Side-chain replacements in a nanobody against a PqqD family protein

The target is a PqqD family protein from an Anaerolineae bacterium: MQATDTPRHSSQATHEMVGEEALVINLNSGSYYELNDTGARFWQLIDGQRTITDCARIIAADYEEVDIAEVEADLLELAAQFQAEGLIVI

The starting nanobody, numbered sequentially along its chain: EVQLVESGGGLVQPGGSLRLSCAASGYTVSRMYTGWYRQAPGKGREFVAAIDRDGDLSYADSVKGRFTISRDNSKNTVYLQMNSLRAEDTAVYYCAAVLGRRASLTYWGQGTQVTVSS

The predicted pose of the binder on its target:
Amino acid sequence: MQATDTPRHSSQATHEMVGEEALVINLNSGSYYELNDTGARFWQLIDGQRTITDCARIIAADYEEVDIAEVEADLLELAAQFQAEGLIVI
Amino acid sequence: EVQLVESGGGLVQPGGSLRLSCAASGYTVSRMYTGWYRQAPGKGREFVAAIDRDGDLSYADSVKGRFTISRDNSKNTVYLQMNSLRAEDTAVYYCAAVLGRRASLTYWGQGTQVTVSS
């Protein structure tokens, strides 16, 4: 997973918002995943057009966090796990 | 995929001890935050204890000195040693694994019942 990748949701993943958080479900496995508010925001920014860096920039600005490098590191780790769980594709 | 399986719950008398296990697959326990939470009937889920990816330990005030969290990397398992158990410790105990810090993903186990009664 690279910061310049433009991931998109798998057609086999669905989600439901619970307040600012999200529950994501892999329809193939039946597994579900709980995302906190920032994780849910990232999930919603994934559109096949935004890079991971783009998502990090948006999230850092939205939450008054100015350390984009820390946000990007978190999103790279989370995106790699989303991919490993079959929730996103490149 | 990540799976968490709790075990070791049961019925115990006040003052007794139990050891809970959280066996993990699909991740390495030394690389993720792993915590124990509990939920008594009619109450919300509350934090009990955790071990983070750096090995730092955290405990709720209500369990400090009585409960000990530990990790066995060779068995990919996190333990909760519960001593001096009290009736108020009665709950379903859940293991949780958390990936990330600001943006996080949480996996939950199915829970194991602990009942403390005379």

All structures and outcomes here are computed predictions, and none comes from an experiment.

How does Arg101→Asn, in the binder's CDR3 loop, compare with the starting design?

Prediction: The replacement is computed to be neutral. Arginine only grazes target Asn36 and Asp74, and asparagine does the same, so the positive charge seems to add little here. The starting design remains the template, the best design so far, on which each trial is built.

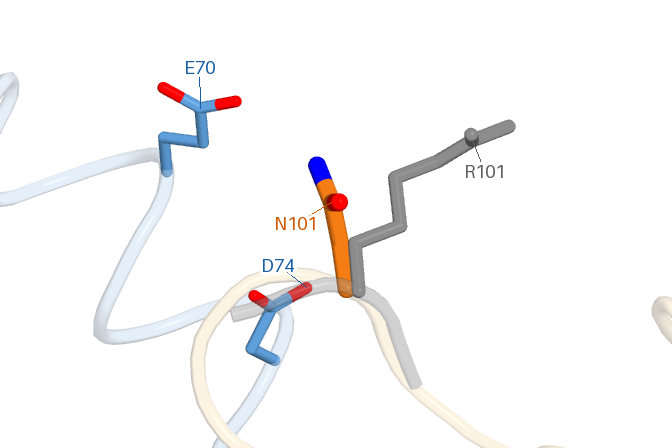
Arg101→Asn near target Glu70 and Asp74, with the old side chain gray, the new one orange and target residues blue. The close-ups each come from a single predicted structure, whose polar contacts are dashed; only those that persist from model to model count as bonds in the text.

What follows from Leu105→Met, also in CDR3?

Prediction: This is computed to be favorable, and Met105 joins the template. Leucine rests against a largely hydrophobic patch formed by target Tyr33, Leu35, Leu78 and Phe82. Methionine keeps those contacts and also reaches target Gln81, suggesting that its longer, flexible side chain fits the patch more fully. Binder Glu1 also settles against target Glu85, despite their like charges.

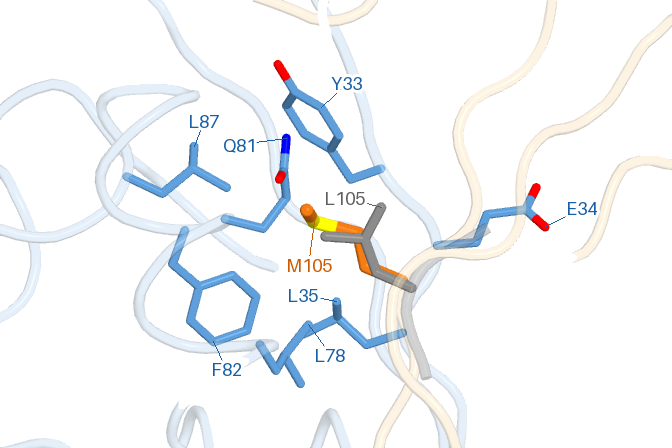
Leu105→Met among target Tyr33, Leu35, Leu78, Gln81 and Phe82.

How does the design respond to Asp56→Glu in CDR2?

Prediction: The computed effect is negligible, so Asp56 stays. Neither acidic side chain makes a lasting contact with the target, which probably explains why the extra length does not matter.

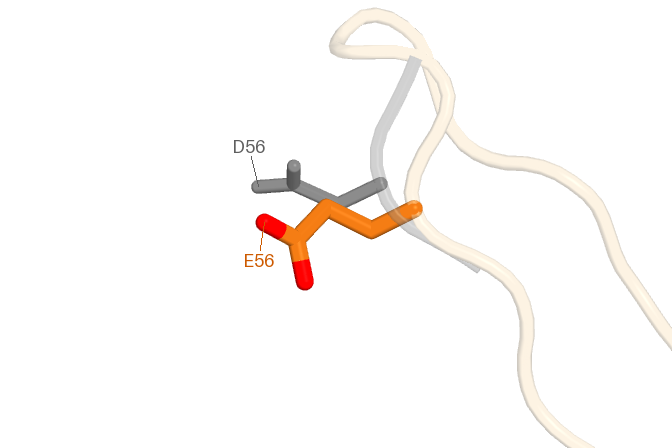
Asp56→Glu, with no target residue close enough to draw.

What is the effect of Ser104→Gly in CDR3?

Prediction: Glycine is computed to be unfavorable, and the template keeps serine. Serine hydrogen-bonds to target Asn36 through both its backbone and its hydroxyl. Glycine preserves the backbone bonds but has no side chain to offer. Losing that contact, perhaps along with added loop flexibility, is the likely cost.

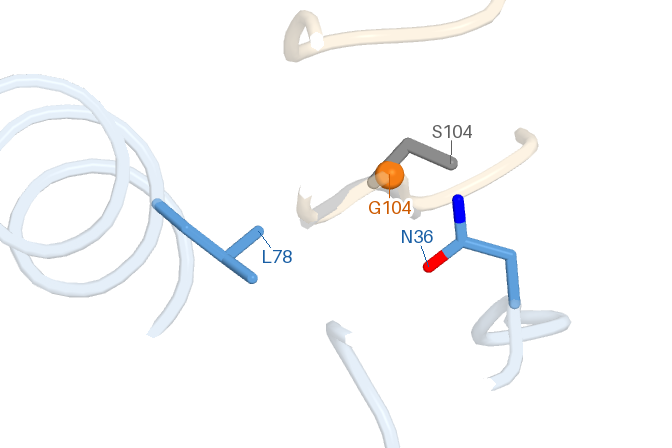
Ser104→Gly beside target Asn36 and Leu78.

How does Ser104→Lys fare?

Prediction: Lysine is computed to be about level with serine and is not adopted. The backbone bonds to target Asn36 persist, and the hydroxyl's hydrogen bond gives way to lysine lying against that residue. One kind of side-chain contact can apparently substitute for the other.

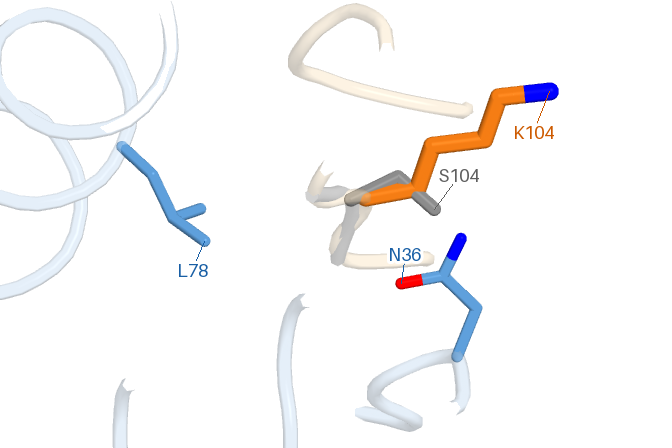
Ser104→Lys beside target Asn36 and Leu78.

What does Arg53→Ala do in CDR2?

Prediction: It is computed to make little difference, and the template is unchanged. Arginine forms a salt bridge with target Glu77, whereas alanine has no stable contact. The bridge appears dispensable, possibly because charges at a protein surface are already well satisfied by water.

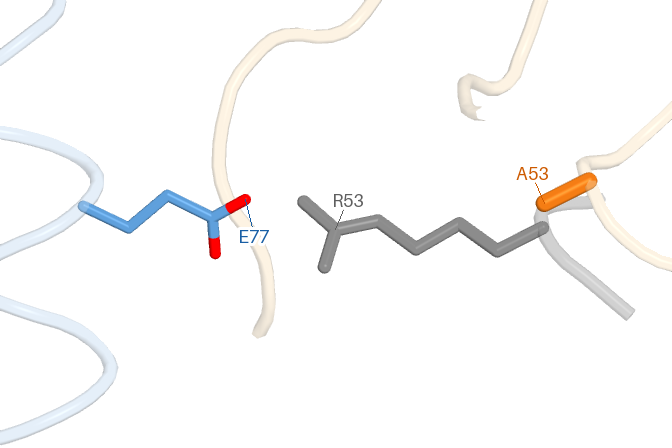
Arg53→Ala near target Glu77.

What happens with Gly100→Arg in CDR3?

Prediction: The replacement is computed to be strongly unfavorable and is dropped. Glycine lightly brushes target Glu77, while arginine finds no consistent partner. Neighboring binder Arg101 gains salt bridges to target Asp74 and Glu77, but these do not compensate. The loop may depend on glycine's small size or unusual backbone freedom.

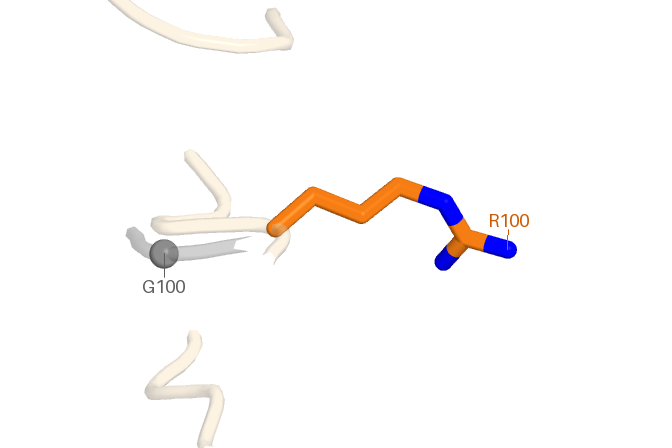
Gly100→Arg, with the old binder laid onto the new pose and no target residue close enough to draw.

How does Gly100→Pro compare with the template?

Prediction: Proline is computed to be unfavorable, so Gly100 stays. The faint contact with target Glu77 disappears and nothing takes its place. Proline's ring restricts the backbone, which may exclude a loop shape that glycine allows.

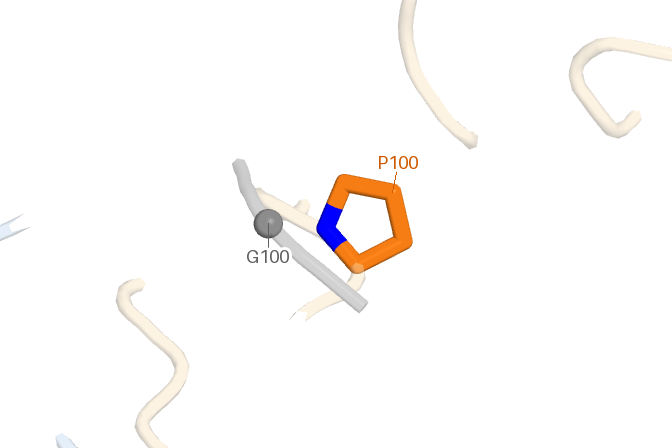
Gly100→Pro, with the old binder laid onto the new pose and no target residue close enough to draw.

What comes of Ser104→Thr in CDR3?

Prediction: The trial is computed to be neutral, leaving serine in place. Threonine retains the backbone and hydroxyl hydrogen bonds to target Asn36 and also presses against it. Its extra methyl group seems to be accommodated without benefit.

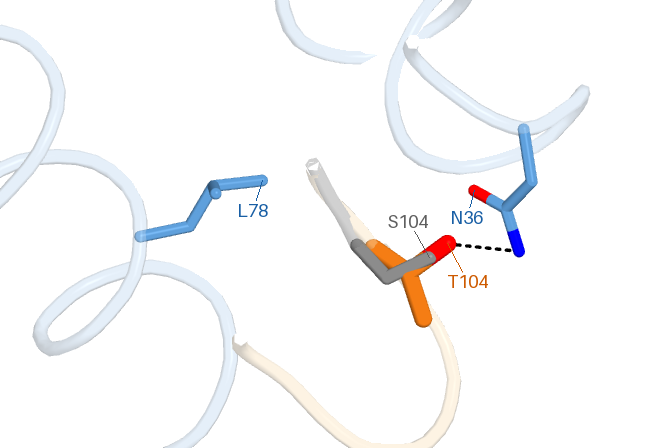
Ser104→Thr beside target Asn36 and Leu78.

How does the design respond to Met105→Ser in CDR3?

Prediction: Serine is computed to be highly unfavorable, and Met105 is retained. Methionine lies snugly against target Tyr33, Leu35, Leu78, Gln81 and Phe82. Serine loses Gln81 and merely skims the others and Glu34. A short, polar side chain presumably leaves the hydrophobic patch unfilled, and a backbone hydrogen bond gained between binder Arg102 and target Asp74 does not offset that.

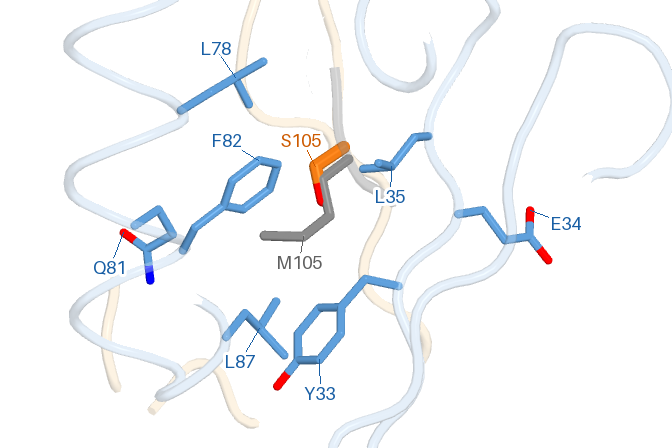
Met105→Ser among target Tyr33, Leu35, Leu78, Gln81 and Phe82.

What is the effect of Gly100→Ala in CDR3?

Prediction: This replacement is computed to be strongly unfavorable and is not kept. Glycine brushes target Glu77, and alanine brushes both Glu77 and Asp74. Elsewhere, binder Arg102 gains a backbone hydrogen bond to target Asp74, and binder Glu1 stops resting on target Glu85. These small shifts do not explain so large a penalty. Since even a methyl group is costly, the loop plausibly needs a backbone geometry that suits glycine.

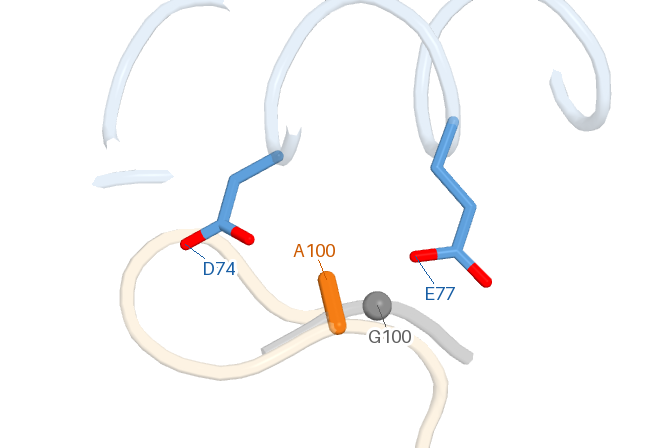
Gly100→Ala near target Asp74 and Glu77.

What does Tyr107→Phe do at the end of CDR3?

Prediction: Phenylalanine is computed to be favorable and is carried into the template. Tyrosine's hydrogen bond to target Gln81, seen in the starting design, is already absent from the template, where it only rests on target Tyr33. Phenylalanine keeps that contact and also lies against target Gln81 and Glu85. Without the hydroxyl, the ring may sit closer to the nonpolar parts of those helix side chains.

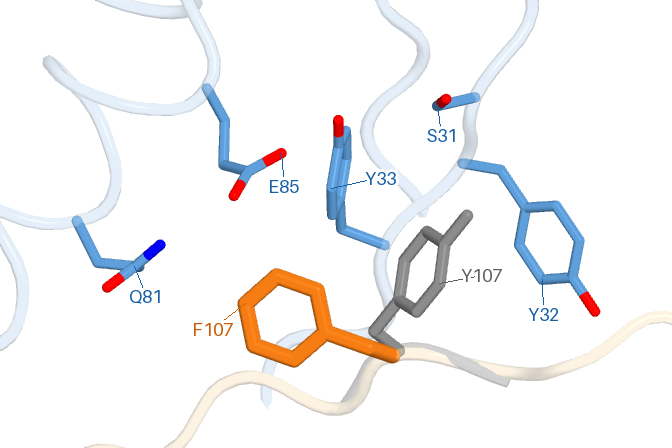
Tyr107→Phe near target Tyr33, Gln81 and Glu85.

How does Thr28→Pro fare in CDR1?

Prediction: The change is computed to be favorable, so the template now includes Pro28. Neither threonine nor proline stays in contact with the target. However, binder Tyr27 gains a hydrogen bond to target Glu77, and binder Arg102 gains a salt bridge to target Glu70. The benefit is probably indirect, with proline perhaps stiffening CDR1 in a shape that positions Tyr27.

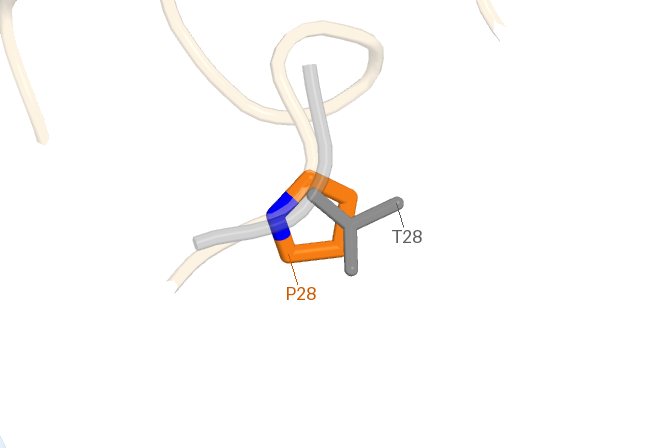
Thr28→Pro, with no target residue close enough to draw.

What follows from Thr106→Ser in CDR3?

Prediction: The outcome is computed to be unfavorable, and Thr106 stays. Both residues form a backbone-to-backbone hydrogen bond with Glu34, in a strand of the target. With serine, though, binder Phe107 loses its packing against target Gln81, and binder Trp108 against target Tyr32. Threonine's branched side chain favors an extended backbone, which may hold these aromatic neighbors in position.

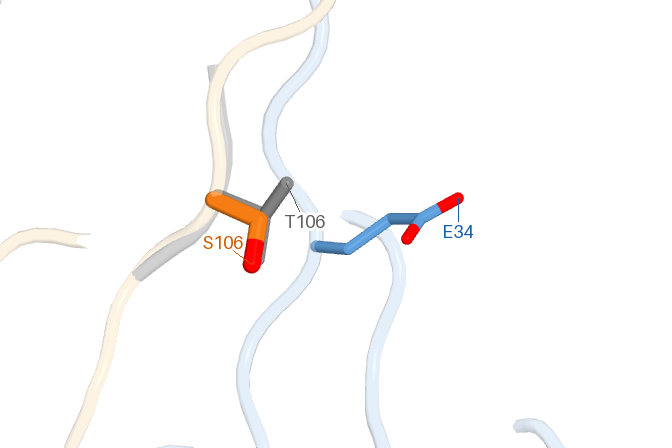
Thr106→Ser beside target Glu34.

How does Ser104→Thr compare now that the template carries Tyr107→Phe/Thr28→Pro?

Prediction: It is again computed to be neutral, and Ser104 remains. Threonine reproduces serine's hydrogen bonds to target Asn36 and adds packing against it, so the two still appear interchangeable.

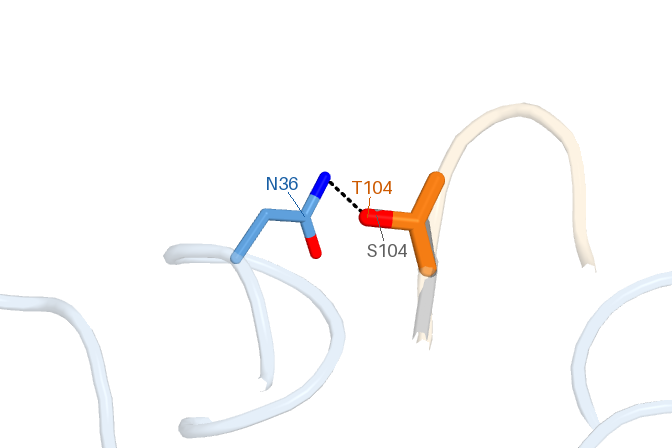
Ser104→Thr beside target Asn36.

What happens with Gly100→Arg on this same template?

Prediction: Arginine is computed to be strongly unfavorable here too, and glycine is kept. Where glycine only grazes target Glu77, arginine now lies against it and forms a salt bridge with target Asp74. Binder Arg101 also gains a backbone hydrogen bond to target Asn36. Yet binder Met105 loses its packing on target Leu78, and binder Trp108 on target Tyr32. Accommodating a side chain at position 100 seems to disturb the loop more than the new contacts repay.

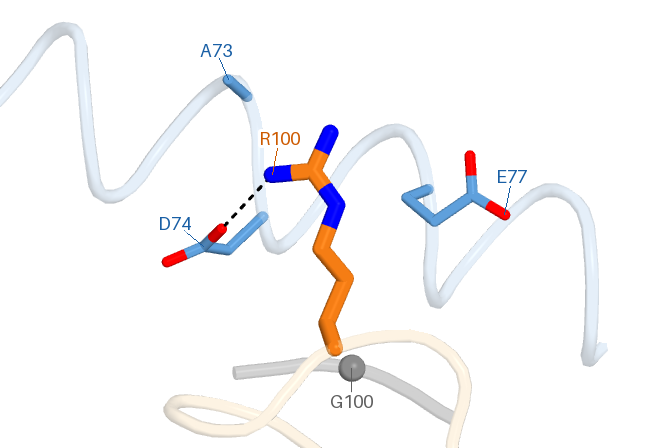
Gly100→Arg near target Ala73, Asp74 and Glu77.

The best design overall carries Thr28→Pro/Leu105→Met/Tyr107→Phe. It is computed to be far more favorable than the start, and its interface is predicted with confidence.

Its sequence is: EVQLVESGGGLVQPGGSLRLSCAASGYPVSRMYTGWYRQAPGKGREFVAAIDRDGDLSYADSVKGRFTISRDNSKNTVYLQMNSLRAEDTAVYYCAAVLGRRASMTFWGQGTQVTVSS

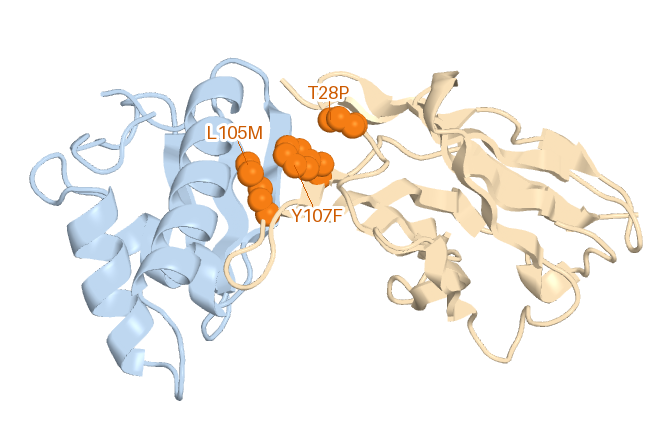
The final complex, with the target pale blue, the binder pale orange and the side chains that differ from the start as orange spheres.

Against this target, the predictions favor a CDR3 that runs along target Glu34 to Asn36, secured by backbone hydrogen bonds from binder positions 104 and 106. Position 104 does best with a side chain that engages target Asn36, whether serine, threonine or lysine, and position 106 prefers threonine to serine. Binder position 105 wants a long hydrophobic side chain for the patch at target Tyr33, Leu35, Leu78 and Phe82, with methionine the best tried. Beside it, binder Phe107 supplies a nonpolar ring for target Tyr33, Gln81 and Glu85. Proline at binder position 28 helps without contacting the target.

The modelled interface also has binder Trp108 on target Tyr32 and Glu34, and binder Leu99 on target Glu77 and Gln81. Binder Arg102 pairs with target Glu70 and Asp74, while binder Tyr27 and Arg31 meet target Glu77. None of these binder positions is varied, so their individual worth is untested. Binder positions 53, 56 and 101 tolerate the replacements tried.

The predictions argue against replacing binder Gly100, even to gain a salt bridge, and against glycine at binder position 104 or a small polar residue at 105. Overall, they favor hydrophobic fit and a preserved loop shape over extra charge pairs.